We start with an antibody Fv modelled against CadC, the cadmium resistance transcriptional regulator of Alkalihalophilus pseudofirmus. It sits across a pair of strands, the turn that joins them and a neighbouring helix.

The starting design is: VH: QVQLVQSGAEVKKPGASVKVSCKASGYTFDNTFMNWMRQAPGQGLEWMGWIFTLFEDPKYADKFQGRVTFTLDTSISTAYMELSRLRSDDTAVYYCARYDDSGSLVIAYWGQGTLVTVSS VL: DVVMTQSPLSLPVTLGQPASISCRSSQSLVSSRGITYLHWYLQKPGQSPQLLIYKASNRASGVPDRFSGSGSGTDFTLKISRVEAEDVGVYYCMQDLGAVGTFGQGTKLEIK

The target is: MNKKDTCEIFCYDEEKVNRIQGDLKTIDIVSVAQMLKAIADENRAKITYALCQDEELCVCDIANIIGITVANASHHLRTLHKQGIVRYRKEGKLAFYSLDDEHIRQIMMIVLEHKKEVNVNV

Computed backbone of the complex, before any changes:
């Protein structure tokens, strides 16, 4: 049985490989991947962007801003909350949503700026 | 019609646990705060905490942290309050309560209450 | 937790006379959105609490206009212009702006 080998040069640095492999076992990369997947959805990206504008928003306002139903917005907020992207504050009967921390805003702004640069160069 | 119907009265010994149910009907259960209060005989009202039904995310008053657990069964629109390591001063009527659906922004509907008696 | 302090704790009143109950909170009850989260409840003997006043000054549906609420920030007042026999019970102020809501100690209104 012939395996198709696509690597013509094997440059194995055992100490570097072992170090990085060890780091991967201690860093929860799977959790990081799950968080990024939660933002990658079109509607969830719109929700995240809306919250980047320094606003707290209730679910009704979120639904109206991005043009979806309250039920759909609630579903997306459940996903975003589970992954630590949004948090909420109770005020009476209402939940007001915001970004979980400033790092989430920074990530969103960096991605937007990168996309802007890519589009201009193409 | 909005209704909150609680489980019946219970008698418990010190050190035991009690679980009170609160079945909601006549309104949307999802995306709301279900609240738990209690009132010892001849005493005032205490707010024990709430659970946000969208996330099943409870918040407890400091006094009850570590002894109380709020849970949900959303398939039957029911909230539960479990209080552990019961003491005689936990003897009280326990209430569930929810916010009005209108624009008042305030708790307006209360269950009938569940008397929990803790005695040796 | 936000501490709510009511006074008086016992309020004997003659029928037809006014009554006034004070409530003070350990923190402002005005949210960043400008809404005041102070409410008044009446618990009649043998009953669950009933909403009287919400957001400091708004009467709940079915509440007689002899009940009024006022105040802002940390100091609030419930007034009954002419006490009737049906007004007997324990009055609570309550806040739900904090992480968990809290009640005042209660004011027992009785007819002399």
């Amino acid at each position: 049985m012939n395996k198709k080998d696509t690597c013509e040069i094997f440059c194995y640095d055992e100490e570097k490989v072992n170090r990085i492999q060890g780091d991967l076992k201690t860093i929860d990369i799977v959790s990081v991947a799950q968080m990024l997947k939660a933002i990658a959805d079109e509607n969830r990206a719109k929700i995240t962007y809306a919250l980047c504008q320094d606003e707290e928003l209730c679910v009704c306002d979120i639904a109206n801003i991005i043009g979806i139903t309250v039920a759909n917005a609630s579903h997306h907020l459940r996903t975003l909350h589970k992954q630590g992207i949004v948090r909420y504050r109770k005020e009476g009967k209402l939940a007001f949503y915001s970004l979980d921390d400033e790092h989430i805003r920074q990530i969103m702004m960096i991605v937007l700026e990168h996309k802007k640069e890519v589009n201009v160069n193409v | 019609q909005v209704q909150l119907v609680q489980s019946g009265a219970e008698v418990k010994k010190p050190g035991a646990s009690v679980k009170v149910s609160c079945k909601a009907s006549g309104y949307t259960f999802d995306n709301t705060f279900m609240n738990w209060m209690r009132q010892a005989p001849g005493q005032g009202l205490e707010w024990m905490g709430w659970i946000f039904t969208l996330f099943e995310d409870p918040k407890y008053a400091d006094k009850f942290q570590g002894r109380v657990t709020f849970t949900l069964d959303t398939s039957i629109s029911t909230a539960y309050m479990e209080l552990s390591r019961l003491r005689s001063d936990d003897t009280a009527v326990y209430y569930c309560a929810r916010y009005d659906d209108s624009g008042s922004l305030v708790i307006a509907y209360w269950g009938q209450g569940t008397l929990v008696t803790v005695s040796s | 937790d936000v501490v709510m302090t009511q006074s008086p704790l016992s309020l004997p009143v003659t029928l037809g006379q006014p009554a006034s109950i004070s409530c003070r909170s350990s923190q402002s009850l005005v949210s960043s959105r400008g809404i005041t989260y102070l409410h008044w409840y009446l618990q009649k003997p043998g009953q669950s609490p009933q909403l009287l006043i919400y957001k400091a000054s708004n009467r709940a549906s079915g509440v007689p206009d002899r009940f009024s609420g006022s105040g802002s920030g940390t100091d609030f007042t419930l007034k009954i212009s002419r006490v009737e026999a049906e007004d007997v019970g324990v009055y609570y102020c309550m806040q739900d702006l904090g992480a968990v809501g809290t009640f005042g100690q209660g004011t027992k209104l009785e007819i002399k």

All the structures and binding effects here are computed, and none is measured. Numbering runs sequentially along each chain. Antibody residues are labelled heavy or light, and the rest belong to CadC.

Heavy F33, W50 and F52 gather around the target's Y88, while heavy F55 reaches L77, R78 and H81 on the helix. The target's turn and its flanks, K90 through L94, meet heavy CDR3 and the light chain. There, heavy Y99 hydrogen-bonds to K90, and light S31 and Y37 do the same to E91. We compare each mutant with the best design so far, the parent sequence.

Our first mutant, heavy L105->G, is predicted to bind better. The leucine rested against the target's K93 and L94, whereas glycine only grazes K93, and a backbone hydrogen bond from light D96 to the target's G92 also goes. Lost contacts don't explain a gain, though the loop may benefit from extra room or flexibility. This becomes the parent sequence.

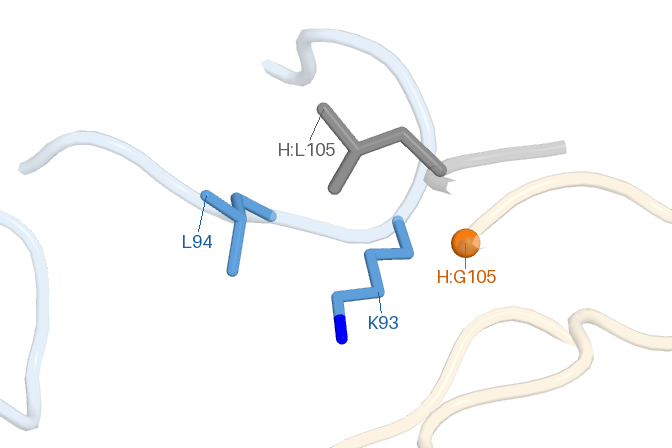
Heavy L105->G beside the target's K93 and L94, with the old side chain gray, the new one orange and target residues blue. In every panel, a dashed line is a polar contact in that particular model; the description keeps to bonds found in a majority of the models.

Heavy F33->D comes out far behind in the prediction. The ring lay against the target's Y88, K90, K93, L94 and A95, and with aspartate the antibody cannot be placed reliably. An acid near lysines may sound attractive, but lysine has a long hydrocarbon stem, which a ring probably covers much better.

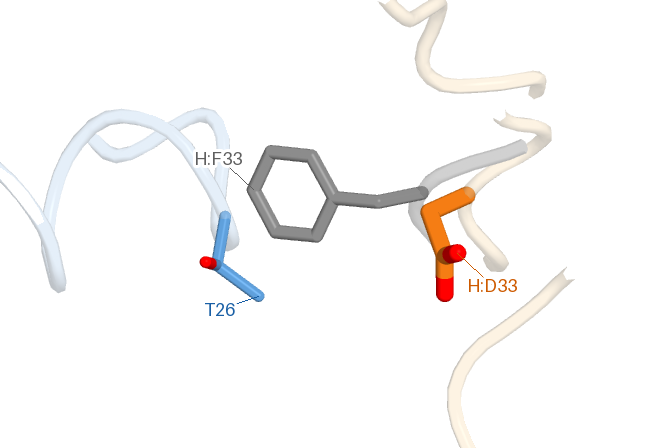
Heavy F33->D with the target's T26, the old binder laid onto the new pose.

Pairing heavy F33->T with heavy Y99->S also gives far worse predicted binding, with no dependable placement. Besides the phenylalanine, we remove a tyrosine that lay along the target's K90, G92 and K93 and hydrogen-bonded to K90 and the G92 backbone. Small hydroxyl side chains presumably cannot fill that space, although we can't apportion the loss between the swaps.

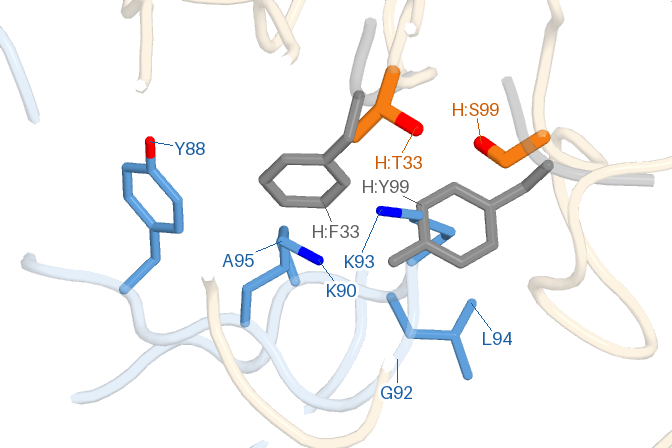
Heavy F33->T and Y99->S with the target's Y88, K90, G92 and K93.

Heavy P58->A, heavy V106->G and light G101->L together come out slightly ahead in the prediction. Neither heavy position holds a lasting contact before or after, and the new leucine just brushes the target's K90. Elsewhere, backbone hydrogen bonds form from heavy D100 to K93 and from light D96 to G92, while some packing is gained and some lost. The benefit may be indirect, and all three swaps carry forward.

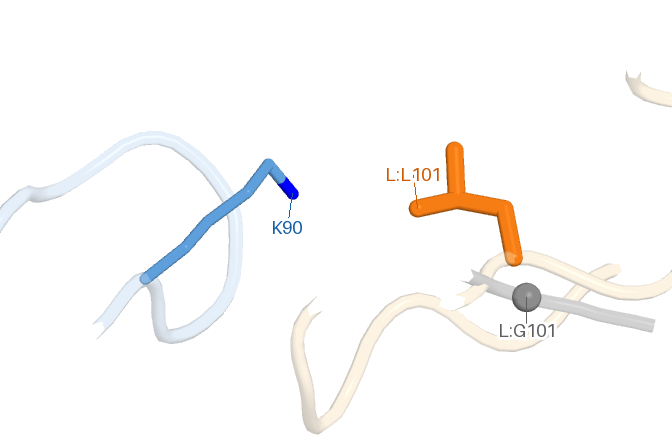
Light G101->L beside the target's K90.

With heavy N31->E, predicted binding is about the same. Asparagine hydrogen-bonded to the target's S74; the longer glutamate instead lies against V59 and Y97 and hydrogen-bonds to Y97. Meanwhile light R33 switches its salt bridge from the target's E56 to E91. These trades seem to cancel, so the parent sequence stays.

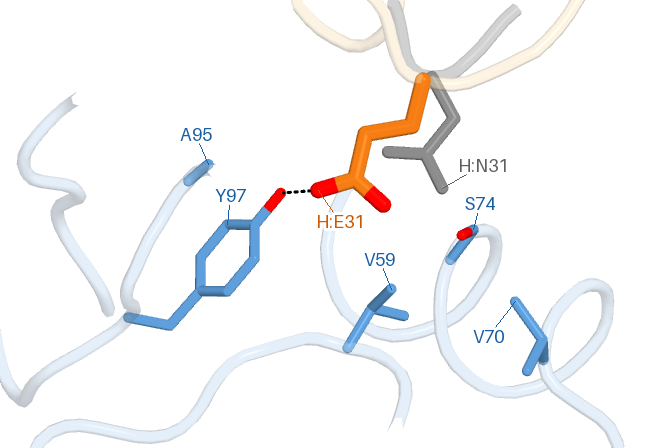
Heavy N31->E among the target's V59, S74 and Y97.

The mutant combining heavy F33->Q, heavy S104->Q and light R33->I is predicted to bind far worse, and no trustworthy pose emerges. The serine hardly met the target, but the arginine formed a salt bridge with E56 and leaned on F96. Losing the heavy F33 ring is a plausible cause, given the aspartate result, though it isn't isolated here.

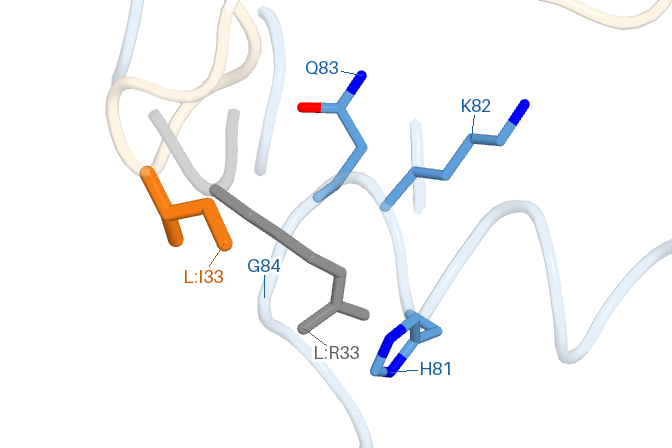
Light R33->I with the target's H81, K82, Q83 and G84, the old binder laid onto the new pose.

Heavy S104->E leaves the prediction essentially unchanged. Like serine, glutamate only skims the target's K93, and no salt bridge appears. An opposite charge nearby evidently isn't enough, and the swap is dropped.

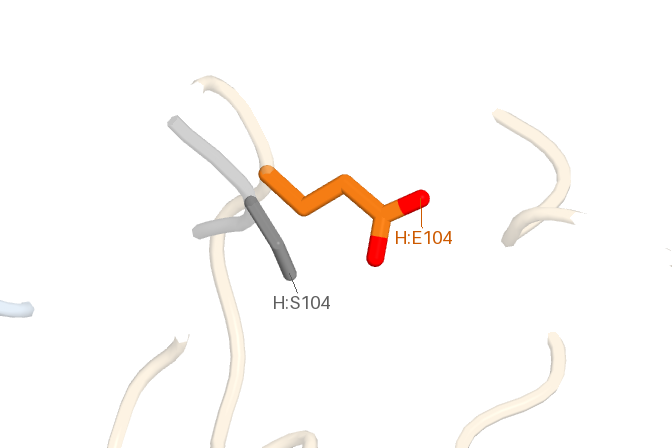
Heavy S104->E, with no target residue near enough to draw.

Heavy S104->T comes out level in the prediction too. Threonine keeps the same glancing contact with the target's K93. Heavy S102 gains a backbone hydrogen bond to that lysine, while heavy L54 loses its packing against R78. The position looks tolerant, and we keep serine.

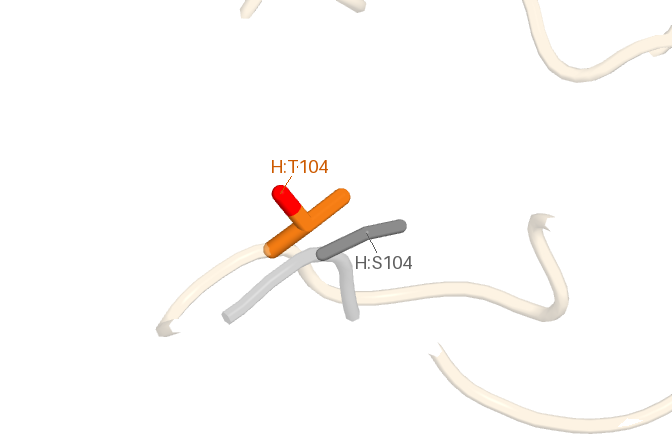
Heavy S104->T, with no target residue within drawing range.

Now heavy F29->S together with heavy N31->E is predicted to bind better. The glutamate again reaches the target's V59 and Y97, but this time it hydrogen-bonds to Y97 while retaining the bond to S74. Heavy position 29 has no stable contact with the target either way. Since glutamate alone changed little, the serine probably helps indirectly, perhaps by letting the loop settle differently. Both swaps enter the parent sequence.

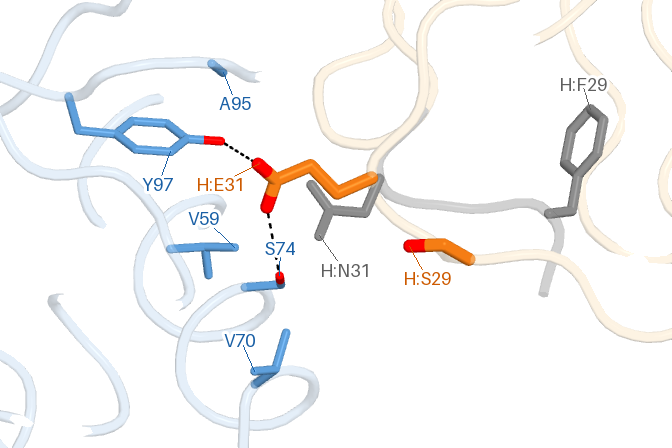
Heavy N31->E and F29->S with the target's V59, S74 and Y97.

Heavy F33->I, heavy F52->W and light L97->Y fall far behind in the prediction. Isoleucine still meets the target's K90 and K93 but loses Y88. Tryptophan adds K90 and L94 to the old contacts with Y88 and A95, and tyrosine rests on E91, which leucine only grazed. Heavy E31, however, loses its hold on V59 and Y97. Perhaps the new shapes displace the first heavy loop; in any case, the added contacts don't compensate.

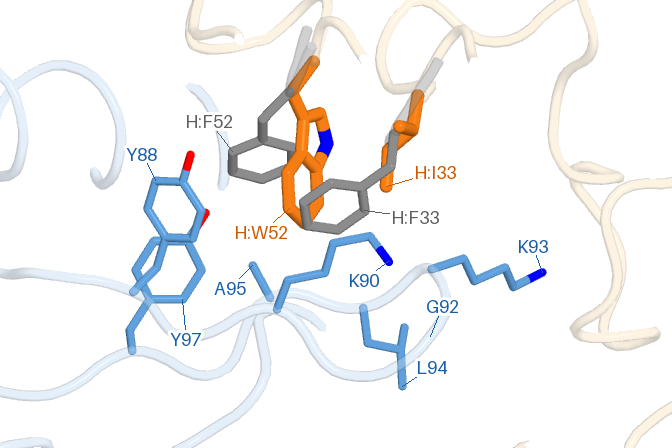
Heavy F52->W and F33->I with the target's Y88, K90, K93, L94 and A95.

Reverting heavy S29->F, heavy E31->N and light L101->G gives a mutant predicted to bind worse. Asparagine keeps the hydrogen bond to the target's S74 but gives up V59 and Y97, and glycine loses the faint contact with K90. That fits the earlier gains, without telling us which reversal matters most.

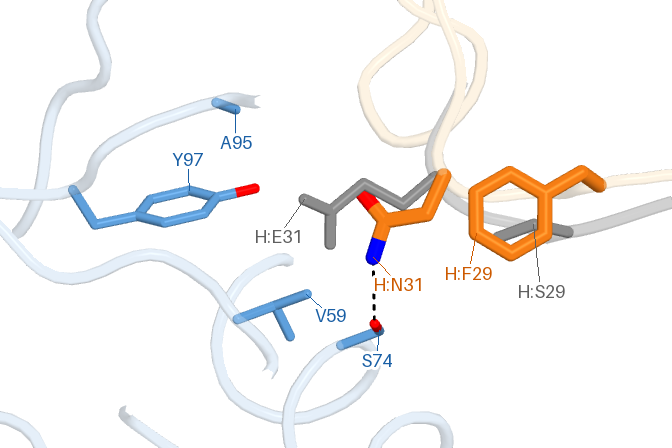
Heavy E31->N and S29->F with the target's V59, S74 and Y97.

The combination of heavy E31->N, heavy S102->E and light V100->P also comes out behind in the prediction. Heavy position 102 remains at the fringe of the target's K93, and light position 100 makes no persistent contact. The clearest local change is again the loss of V59 and Y97, which makes the asparagine a likely contributor, though contacts shift elsewhere as well.

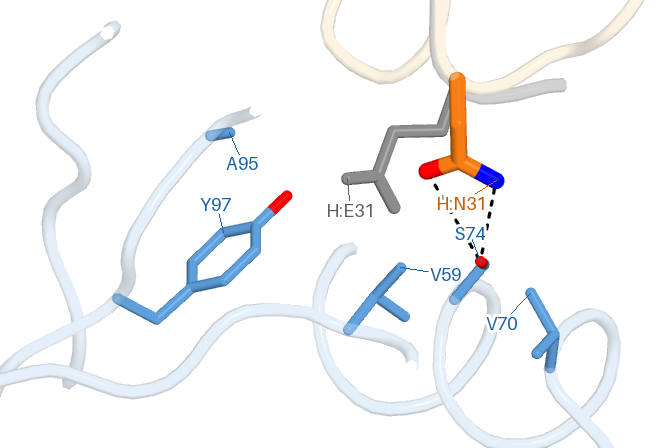
Heavy E31->N near the target's V59, V70, S74 and Y97.

Light V30->L makes little difference to predicted binding. Neither side chain engages the target steadily, so a conservative swap is plausibly easy to absorb. Other contacts come and go, including a salt bridge gained between heavy D30 and the target's R78, but the parent sequence stands.

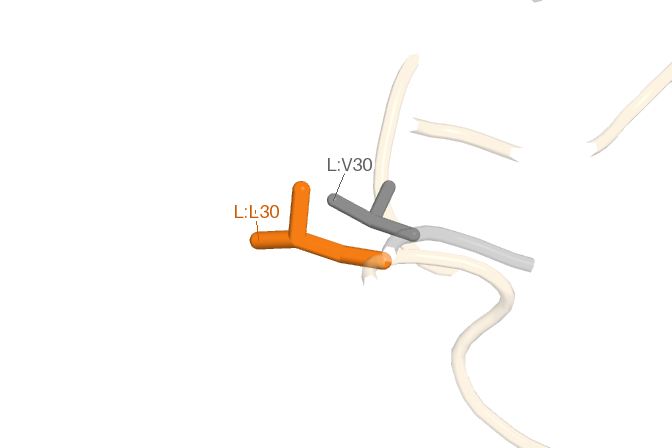
Light V30->L, with no target residue close enough to show.

Heavy E31->I, on its own, is predicted to bind worse. Glutamate packed against the target's V59 and Y97 and hydrogen-bonded to S74 and Y97, while isoleucine merely brushes V59, V70 and S74. This patch seems to suit a flexible side chain whose tip can accept bonds from hydroxyls, and a branched hydrocarbon has no such tip.

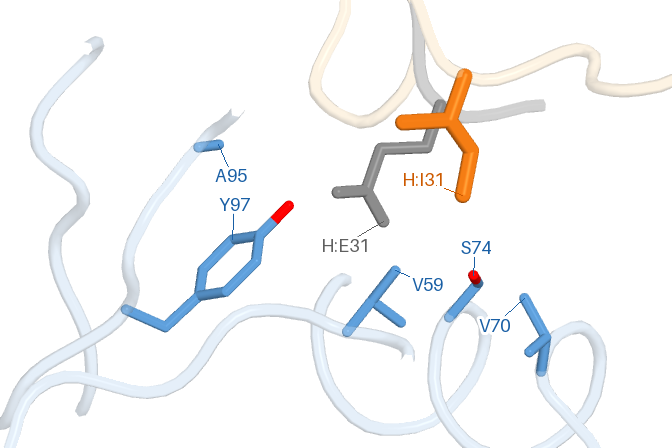
Heavy E31->I among the target's V59, V70, S74 and Y97.

Heavy D30->E edges slightly ahead in the prediction. In this parent sequence the aspartate has no consistent contact, whereas glutamate just reaches the target's S74 and R78. The extra methylene may bring its negative charge nearer the arginine, although no salt bridge is seen. We carry this swap forward.

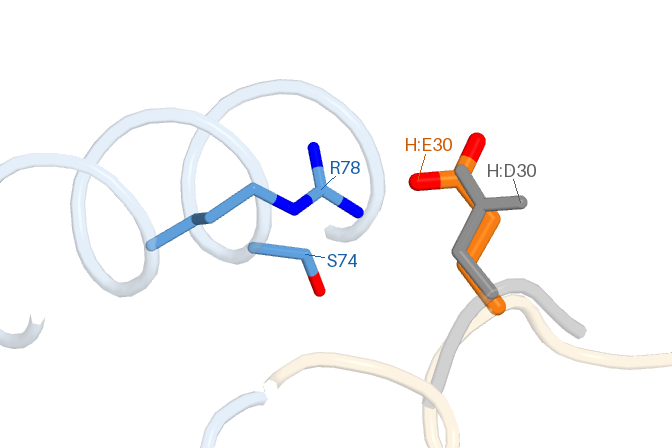
Heavy D30->E beside the target's S74 and R78.

At the same position, heavy E30->T is predicted to bind worse. Threonine still grazes the target's S74 but no longer reaches R78. It is shorter and uncharged, so the result fits the idea that reach and negative charge both help here.

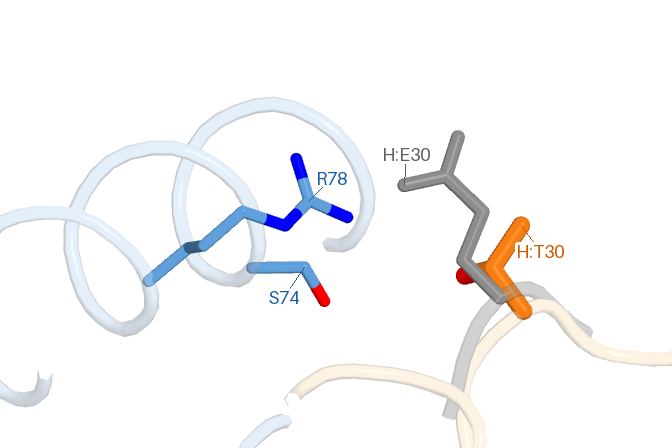
Heavy E30->T beside the target's S74 and R78.

Heavy E31->I, now with glutamate next door, again comes out behind in the prediction. The packing against the target's V59 and Y97 and the hydrogen bond to Y97 give way to a marginal contact with S74. Seeing this in two backgrounds strengthens the case for a polar tip.

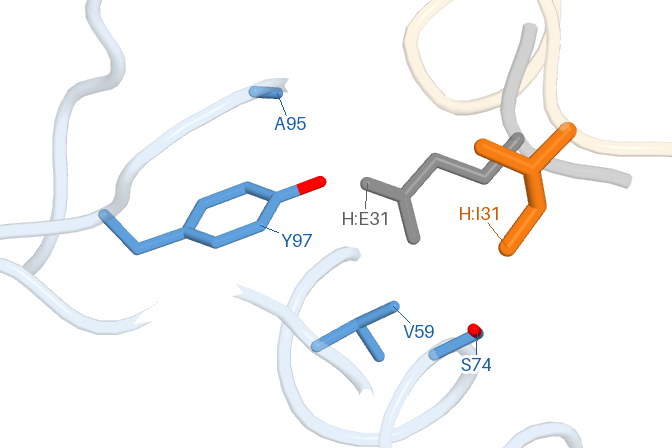
Heavy E31->I with the target's V59, S74, A95 and Y97.

Heavy G105->E with heavy G106->T is predicted to bind far worse. Neither glycine makes a lasting contact with the target, yet replacing them leaves the antibody without a reliable pose. Glycine fits tight spaces and allows unusual backbone angles, so the new bulk or charge may disturb the loop. We can't separate the two swaps.

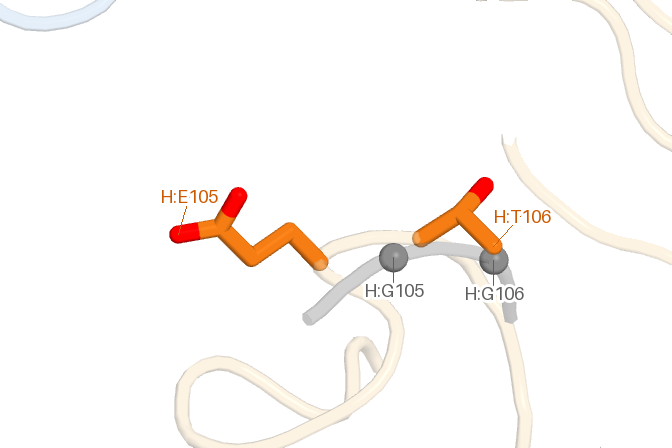
Heavy G105->E and G106->T, the old binder laid onto the new pose, with no target residue near enough to draw.

The best design therefore carries heavy F29->S, D30->E, N31->E, P58->A, L105->G and V106->G, along with light G101->L. It is predicted to bind far better than the start, and its interface is modelled with confidence.

Its sequence is: VH: QVQLVQSGAEVKKPGASVKVSCKASGYTSEETFMNWMRQAPGQGLEWMGWIFTLFEDAKYADKFQGRVTFTLDTSISTAYMELSRLRSDDTAVYYCARYDDSGSGGIAYWGQGTLVTVSS VL: DVVMTQSPLSLPVTLGQPASISCRSSQSLVSSRGITYLHWYLQKPGQSPQLLIYKASNRASGVPDRFSGSGSGTDFTLKISRVEAEDVGVYYCMQDLGAVLTFGQGTKLEIK

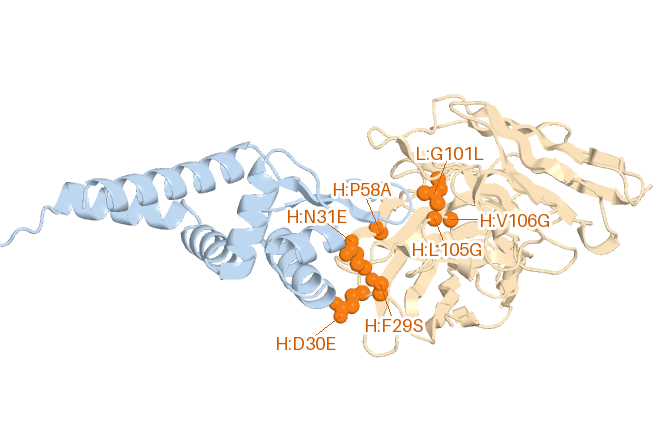
The whole final complex, with the target pale blue, the binder pale orange and the side chains that differ from the start as orange spheres.

So what does CadC want from a binder? The predictions favor an aromatic core, with heavy F33, W50 and F52 over the strands around Y88, heavy F55 against the helix, and heavy Y99 along K90, G92 and K93. Polar contacts surround it: heavy D57 bonds to Y88, heavy D100 and D101 make backbone bonds with K93, light S31 and Y37 bond to E91, and light R33 pairs with E56. Of these positions, only heavy F33 is tested alone, so the case for the others rests mainly on the modelled contacts.

At the edge, the predictions favor glutamate at heavy 30, near the target's R78, and at heavy 31, against V59 and Y97, accompanied by serine at heavy 29. They also favor glycine at heavy 105 and, less certainly, at heavy 106, while heavy 104 and light 30 tolerate the single swaps tried. They argue against removing the heavy F33 ring, putting threonine at heavy 30 or isoleucine at heavy 31, and loading the glycine pair in heavy CDR3 with bulk and charge.